The target is a polymerase beta nucleotidyltransferase domain-containing protein from Eubacteriales: MAPYSIDELKNIIAPIADAHGVESVSVFGSYSRGEALADSDVDLKIEKGRLRSLFQLSGFRLAVEDALHLPVDMVTTEASDPDFLEMIRKEEVLLYQNA

The starting design is a minibinder of 94 residues: SEEKERITSELVEEVVEKMMKLVSELISKVPRFTDELVDKLFEELEKRGEIMKEELKQKGFTDEEAEKIKKRMVKLLKDEIRRVVRIYNKVMAQ

Structure prediction before any mutation:
């Protein structure tokens, strides 16, 4: 049983992403497929926007982990292989998009 | 100082860019990351970290300041590489 629905992930993550200047956040993996269990990692794809550094990316990830109380893994569109991103695109669900 | 922060950001992000480019190139070539391949990535990161440390010192940082920056960068970037590797291996196992 997943501890969060997609709507709950949106509500928790959107204000954090906004505060950190992230351009977009999508969830993929077990959460996007409806297969998440109580201890499943939350897998996120990030479009960095105003996140400019390793230190800022780490700060964003920790803030999301603190809010969810679950391990969070992230990949960015800027640092990822196009073929790998296409595999994620097939299942991803948008959680946040900067206006 | 603002100048030291700018220099730190510039040099750290240069290492990050090179390492993540190497990771991205390997993603296109291997079906998964083995522990041995990850160890080799971390060896390269340590080497680049030492080079960055010396560049910081040449720009006026103390040995202690440069070492602290290198250690923080290496720790955070190893963690980031582990996360990317974990995601990739998981996706490719599907």
């Amino acid at each position: 049983m997943a501890p969060y629905s997609i709507d709950e992930l949106k509500n928790i993550i959107a204000p954090i992403a906004d505060a950190h200047g992230v351009e977009s956040v999508s969830v993929f993996g077990s959460y996007s497929r409806g297969e998440a269990l109580a201890d499943s990692d939350v897998d996120l794809k990030i479009e960095k926007g105003r996140l400019r550094s390793l230190f800022q990316l780490s700060g964003f990830r920790l803030a999301v982990e603190d809010a969810l109380h679950l391990p969070v893994d992230m990949v960015t569109t800027e640092a990822s292989d196009p073929d790998f991103l296409e595999m994620i695109r097939k299942e991803e669900v948008l959680l946040y998009q900067n206006a | 100082s603002e100048e030291k922060e700018r220099i730190t950001s510039e040099l750290v992000e240069e290492v990050v860019e090179k390492m993540m480019k190497l990771v991205s190139e390997l993603i296109s070539k291997v079906p998964r990351f083995t522990d041995e391949l990850v160890d080799k990535l971390f060896e390269e990161l340590e080497k680049r970290g030492e080079i960055m440390k010396e560049e910081l010192k040449q720009k006026g940082f103390t040995d202690e300041e440069a070492e602290k920056i290198k250690k923080r960068m290496v720790k955070l970037l190893k963690d980031e590489i582990r996360r990317v590797v974990r995601i990739y291996n998981k996706v490719m196992a599907q």

Every structure and binding outcome here is predicted by computation, and none has been measured.

The binder meets the site with two helices. Helix 1 runs from target Ser53, Leu54 and Phe55 to the loop holding target Asp81. Helix 3 also touches target Leu54 and Phe55, then crosses a charged region made of target Arg61, Asp73 and Asp43, and reaches a hydrophobic patch that includes target Phe28, Val75, Phe84 and Met87. Residues belong to the binder unless marked as the target's.

The first swap is Ser24 to Asn, in helix 1, where the serine only grazes target Ala79, Ser80 and Asp81. Predicted affinity rises relative to the starting design, and this variant becomes the current lead. Asn24 rests against target Ser80, while Ile27 gains contact with target Phe84 and Leu76 with target Ser58. The longer polar side chain probably reaches the loop more easily.

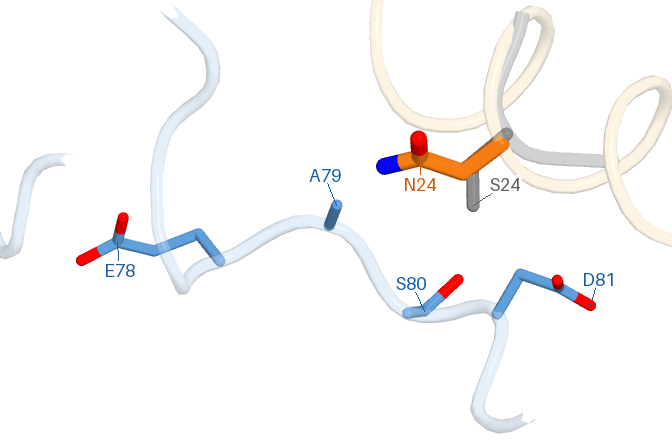
Ser24 to Asn beside target Ala79, Ser80 and Asp81, with the old side chain in gray, the new one in orange and target residues in blue. The close-ups each come from a single predicted structure, whose polar contacts are dashed; only those that persist from model to model count as bonds in the text.

The next variant combines Glu13 to Phe with Val16 to Leu, both in helix 1. Glu13 lies against target Ser53 and hydrogen-bonds to the backbone of target Leu54, a residue Val16 also touches. Engagement with the target is predicted to fade sharply. No reliable bound arrangement emerges. Phenylalanine cannot accept the backbone hydrogen bond, but this pair alone cannot show which swap is responsible.

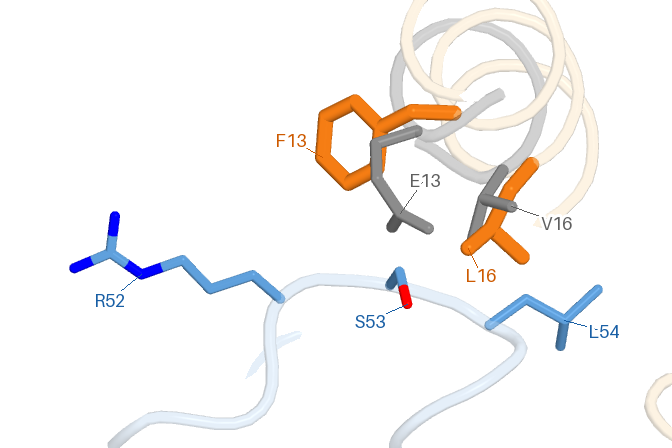
Glu13 to Phe and Val16 to Leu, near target Arg52, Ser53 and Leu54.

In helix 3, Arg83 to Tyr is paired with Val91 to Trp. Arg83 touches target Asp73 and the like-charged target Arg61, and Val91 sits on target Phe84 and Met87. Modelling suggests poorer binding. Tyr83 keeps target Asp73 and Glu80 gains a salt bridge to target Arg61, but Trp91 holds only target Met87. Ile87 loses target Met74 and Val75, and Met92 loses target Met87, so the bulky rings may be lifting the helix off the hydrophobic patch.

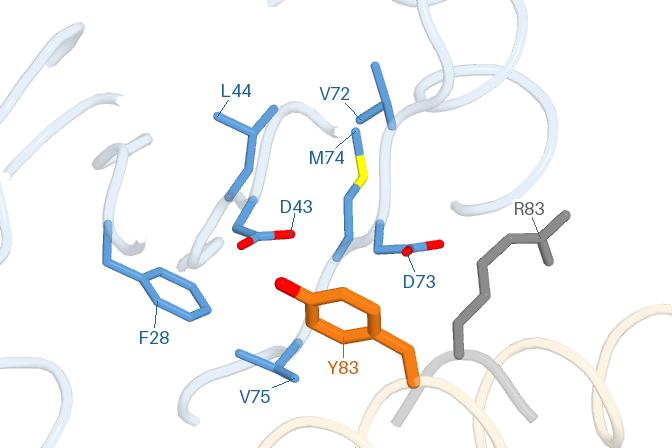
Arg83 to Tyr, with target Asp73, Met74, Val75 and their neighbours.

Another variant joins Arg83 to Trp with Lys90 to His, changing both the arginine beside target Arg61 and the lysine that forms a salt bridge with target Asp43. Computed affinity falls far below that of the current lead. The binder can no longer be placed with confidence. Crowding at position 83, loss of the salt bridge, or both could be the cause.

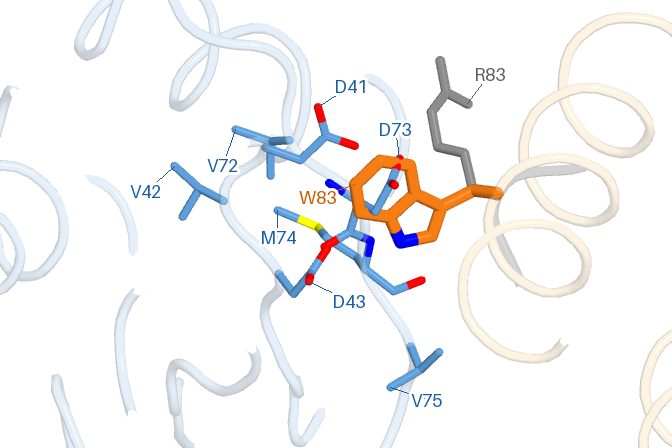
Arg83 to Trp, overlaid on the earlier design's pose, near target Asp43, Asp73 and Met74.

Glu13 to Phe is now made alone, replacing the glutamate that meets target Ser53 and the backbone of target Leu54. Modelled engagement fades steeply, again without a dependable pose. This swap is therefore damaging enough without any change at Val16. Target Leu54 lies at the start of a helix, where exposed backbone NH groups typically welcome a carboxylate, and a phenyl ring is probably a poor substitute.

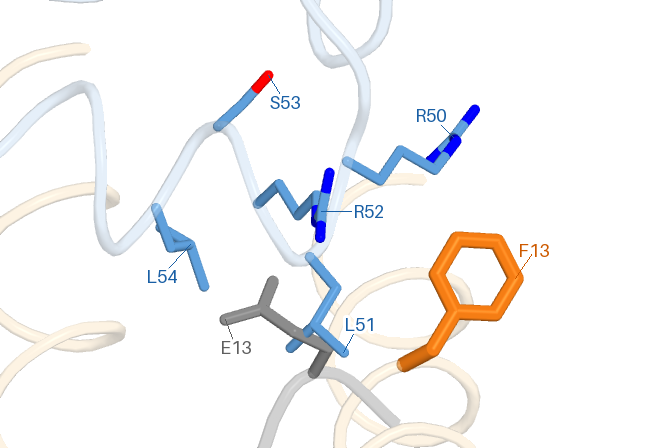
Glu13 to Phe beside the target segment from Arg50 to Leu54.

Lys90 to His is also tested singly, at the salt bridge with target Asp43. The calculation suggests much poorer binding and yields no trustworthy complex. Histidine is shorter than lysine and mostly uncharged at neutral pH, so it likely cannot maintain the ion pair. Because this swap suffices for a large loss, the earlier double variant says little about Trp83.

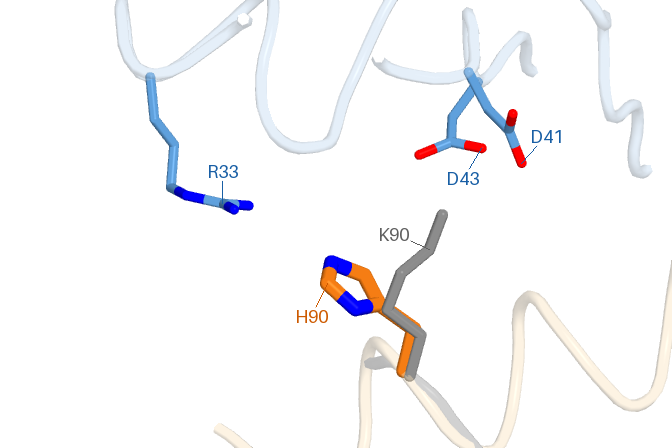
Lys90 to His, with target Arg33, Asp41 and Asp43.

Ser28 to Asn, in helix 1, comes with Gln94 to Trp, at the binder's tail. Ser28 only brushes target Asp81, and Gln94 is similarly marginal beside target Arg33 and Glu91. Predicted affinity falls relative to the current lead. Asn28 forms a hydrogen bond to target Asp81 and Trp94 leans on target Glu91, so the contacts do not explain the loss.

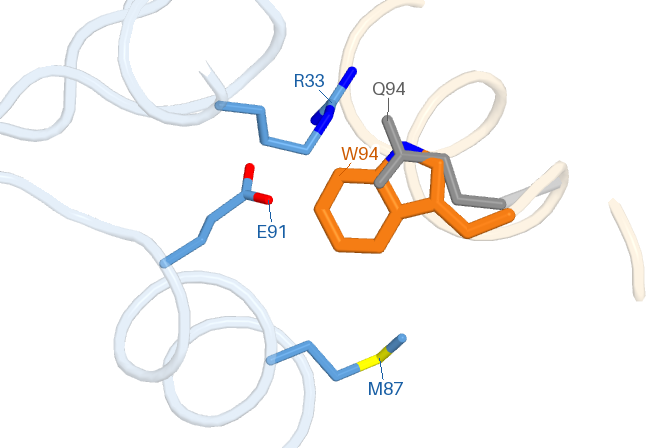
Gln94 to Trp near target Arg33, Met87 and Glu91.

Arg83 to Ser puts a small polar residue where the arginine presses against target Arg61 and Asp73. Engagement is predicted to intensify greatly, and the variant becomes the current lead, carrying Asn24 and Ser83. The serine hydrogen-bonds to target Arg61 and Asp73 and fits against target Met74. Nearby, Glu80 gains contact with target Leu57 and a salt bridge to target Arg61. The likely explanation is that serine removes the repulsion between two arginines while fitting a confined polar site.

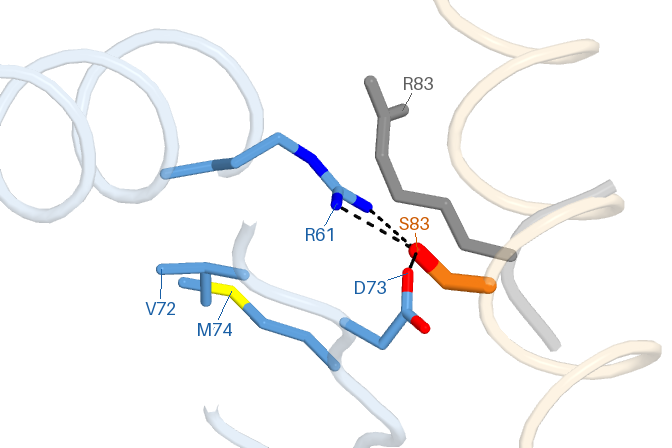
Arg83 to Ser among target Arg61, Val72, Asp73 and Met74.

Met73 to Phe alters a helix 3 residue that scarcely reaches target Leu54 and Phe55. Modelling suggests poorer binding than the current lead. Phe73 and Glu80 both come into contact with target Leu54, but Val12 loses it. The rigid ring may disturb the existing packing around that leucine.

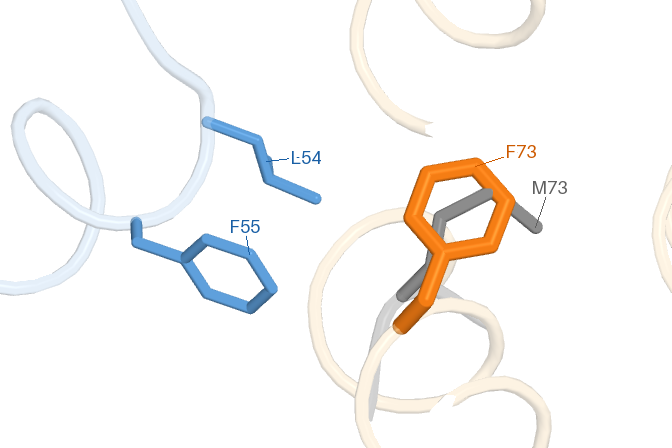
Met73 to Phe beside target Leu54 and Phe55.

Ser9 to Phe and Ser28 to Lys change two helix 1 serines, neither of which has a stable target contact in the current lead. Computed affinity rises, and both swaps are carried forward. Phe9 lies on target Ser53, while Lys28 rests against target Asp81 and forms a salt bridge with it. New contacts toward both ends of the helix plausibly steady it, though the pair does not separate their contributions.

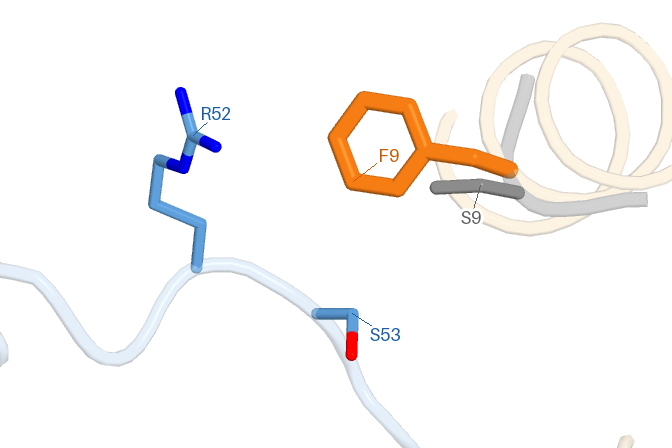
Ser9 to Phe, with target Arg52 and Ser53.

Glu13 to Asp is combined with Lys28 to Gln. The glutamate bonds to the backbone of target Leu54, and the lysine pairs with target Asp81. This variant's engagement is expected to fade. Asp13 makes no lasting contact, apparently because it is one methylene too short. Gln28 touches and hydrogen-bonds to target Asp81 but lacks the charge for a salt bridge. Either loss could matter.

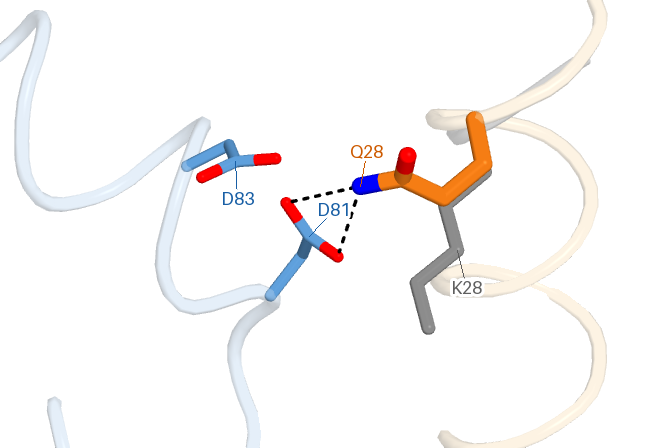
Lys28 to Gln near target Asp81 and Asp83.

Glu13 to Tyr places a phenol ring where the glutamate meets target Ser53 and Leu54. The prediction points to poorer binding. Tyr13 finds no consistent partner on the target, despite its hydroxyl group. Taken with phenylalanine and aspartate, this suggests that the position needs both the carboxylate and the reach of glutamate.

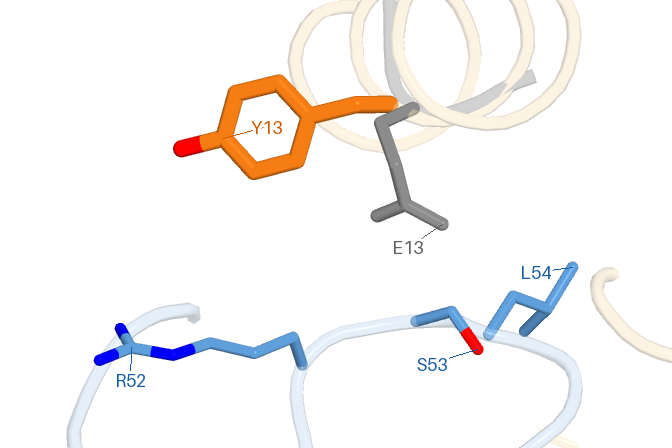
Glu13 to Tyr beside target Arg52, Ser53 and Leu54.

Glu80 to Pro and Val91 to Asp both lie in helix 3. Glu80 touches target Leu57 and pairs with target Arg61, while Val91 covers target Phe84 and Met87. Predicted affinity drops steeply. Pro80 merely skims target Leu54 and Ser58, and Asp91 hardly meets target Met87. Ser83 loses its hydrogen bond to target Arg61 and its packing against target Met74, and Tyr88 leaves target Phe84. Proline probably distorts the helix, and aspartate brings a charge to a nonpolar surface.

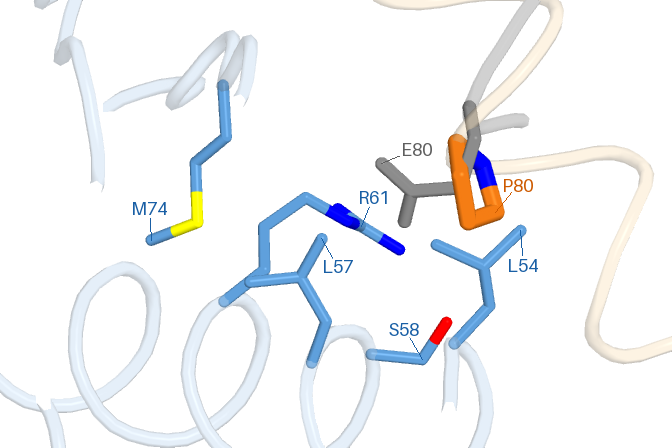
Glu80 to Pro, with target Leu54, Leu57, Ser58 and Arg61.

Phe9 to Glu exchanges the ring lying on target Ser53 for an acidic side chain. Modelled engagement remains about steady, and the current lead keeps Phe9. Glu9 touches the same target serine, so an aromatic ring appears unnecessary here.

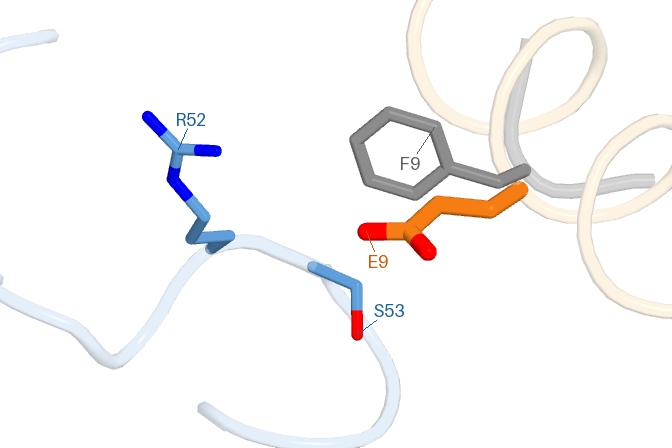
Phe9 to Glu near target Arg52 and Ser53.

Asn24 to Leu accompanies Ser83 to Gln. In the current lead, Asn24 hydrogen-bonds to the backbone of target Ala79 and Asp81, and Ser83 bonds to target Arg61, Asp73 and the backbone of target Met74. Modelling suggests far poorer binding. Leu24 touches target Ala79 and Ser80 without hydrogen bonds. Gln83 still touches target Asp73, but of its hydrogen bonds only the backbone one survives. Packing is also lost at Val12, Ile27 and Lys28. Removing polar anchors from both helices may loosen the whole interface.

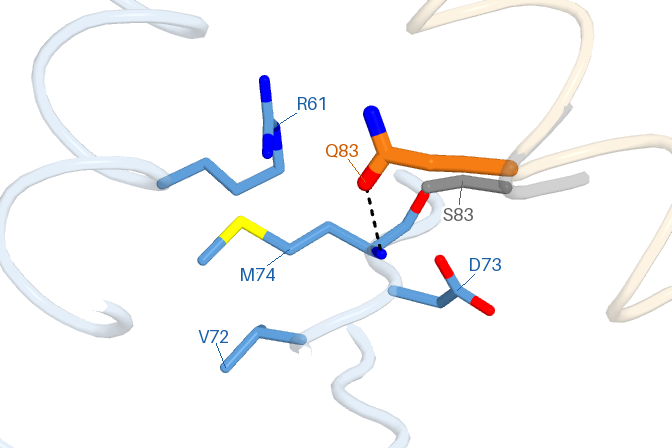
Ser83 to Gln among target Arg61, Val72, Asp73 and Met74.

Met20 to Tyr enlarges a helix 1 residue in glancing contact with target Ala79. Computed affinity stays roughly level, and Met20 is retained. Tyr20 settles on target Ala79 and Met73 gains contact with target Leu54, but the extra packing seems to add little.

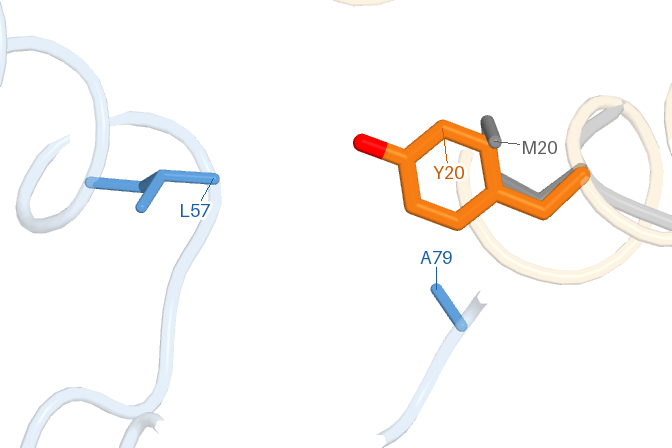
Met20 to Tyr, with target Leu57 and Ala79.

Leu76 to Asp is paired with Val91 to Leu in helix 3. Leu76 contacts target Leu54, Phe55 and Ser58, and Val91 contacts target Phe84 and Met87. Engagement is predicted to intensify, and both swaps enter the current lead. Asp76 gives up target Phe55 but keeps its other partners and hydrogen-bonds to target Ser58. Leu91 adds target Ile88 to the valine's contacts. Met73 now meets target Phe55 and Val84 meets target Phe84, although Ile87 loses target Met74. The gain may come from the new hydrogen bond, fuller coverage of the hydrophobic patch, or both.

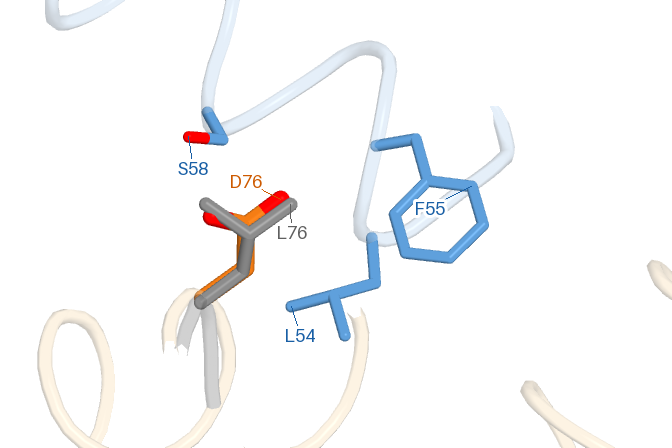
Leu76 to Asp beside target Leu54, Phe55 and Ser58.

This variant is the best of the series and is predicted to bind far better than the starting design. It carries Phe9, Asn24, Lys28, Asp76, Ser83 and Leu91: SEEKERITFELVEEVVEKMMKLVNELIKKVPRFTDELVDKLFEELEKRGEIMKEELKQKGFTDEEAEKIKKRMVKDLKDEIRSVVRIYNKLMAQ

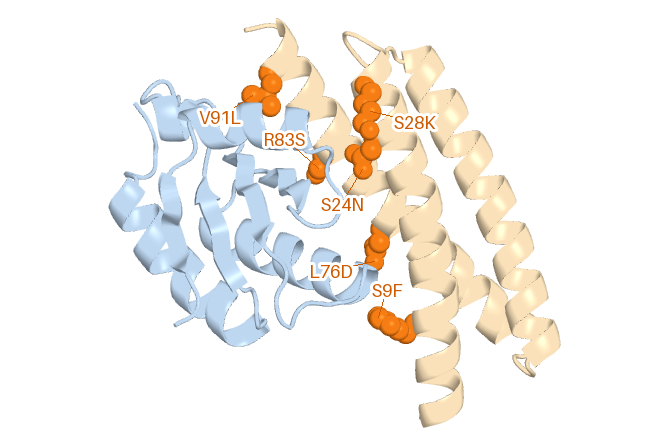
The whole final complex, with the target in pale blue, the binder in pale orange and the side chains that differ from the start as orange spheres.

Against this target, the predictions favor well-placed polar anchors around two hydrophobic patches. The clearest preferences, each supported by a single swap, are glutamate at 13 for the backbone of target Leu54, lysine at 90 for target Asp43, a small polar serine at 83 beside target Asp73, and asparagine at 24 for the loop around target Ser80. Arg86 and Lys28 add salt bridges to target Asp73 and Asp81, and Asp76 bonds to target Ser58, though their separate contributions are untested.

For packing, the favored design sets Val12, Val16, Met73 and Leu77 around target Leu54 and Phe55, and Ile27, Val84, Ile87, Tyr88, Leu91 and Met92 over the patch around target Phe84 and Met87. A medium aliphatic residue seems to suit position 91, while positions 9 and 20 allow some variation. The predictions disfavor aromatic rings at 13, phenylalanine at 73, arginine at 83 and histidine at 90. Paired swaps also caution against aspartate at 13, leucine at 24, proline at 80, larger residues at 83, and tryptophan or aspartate at 91.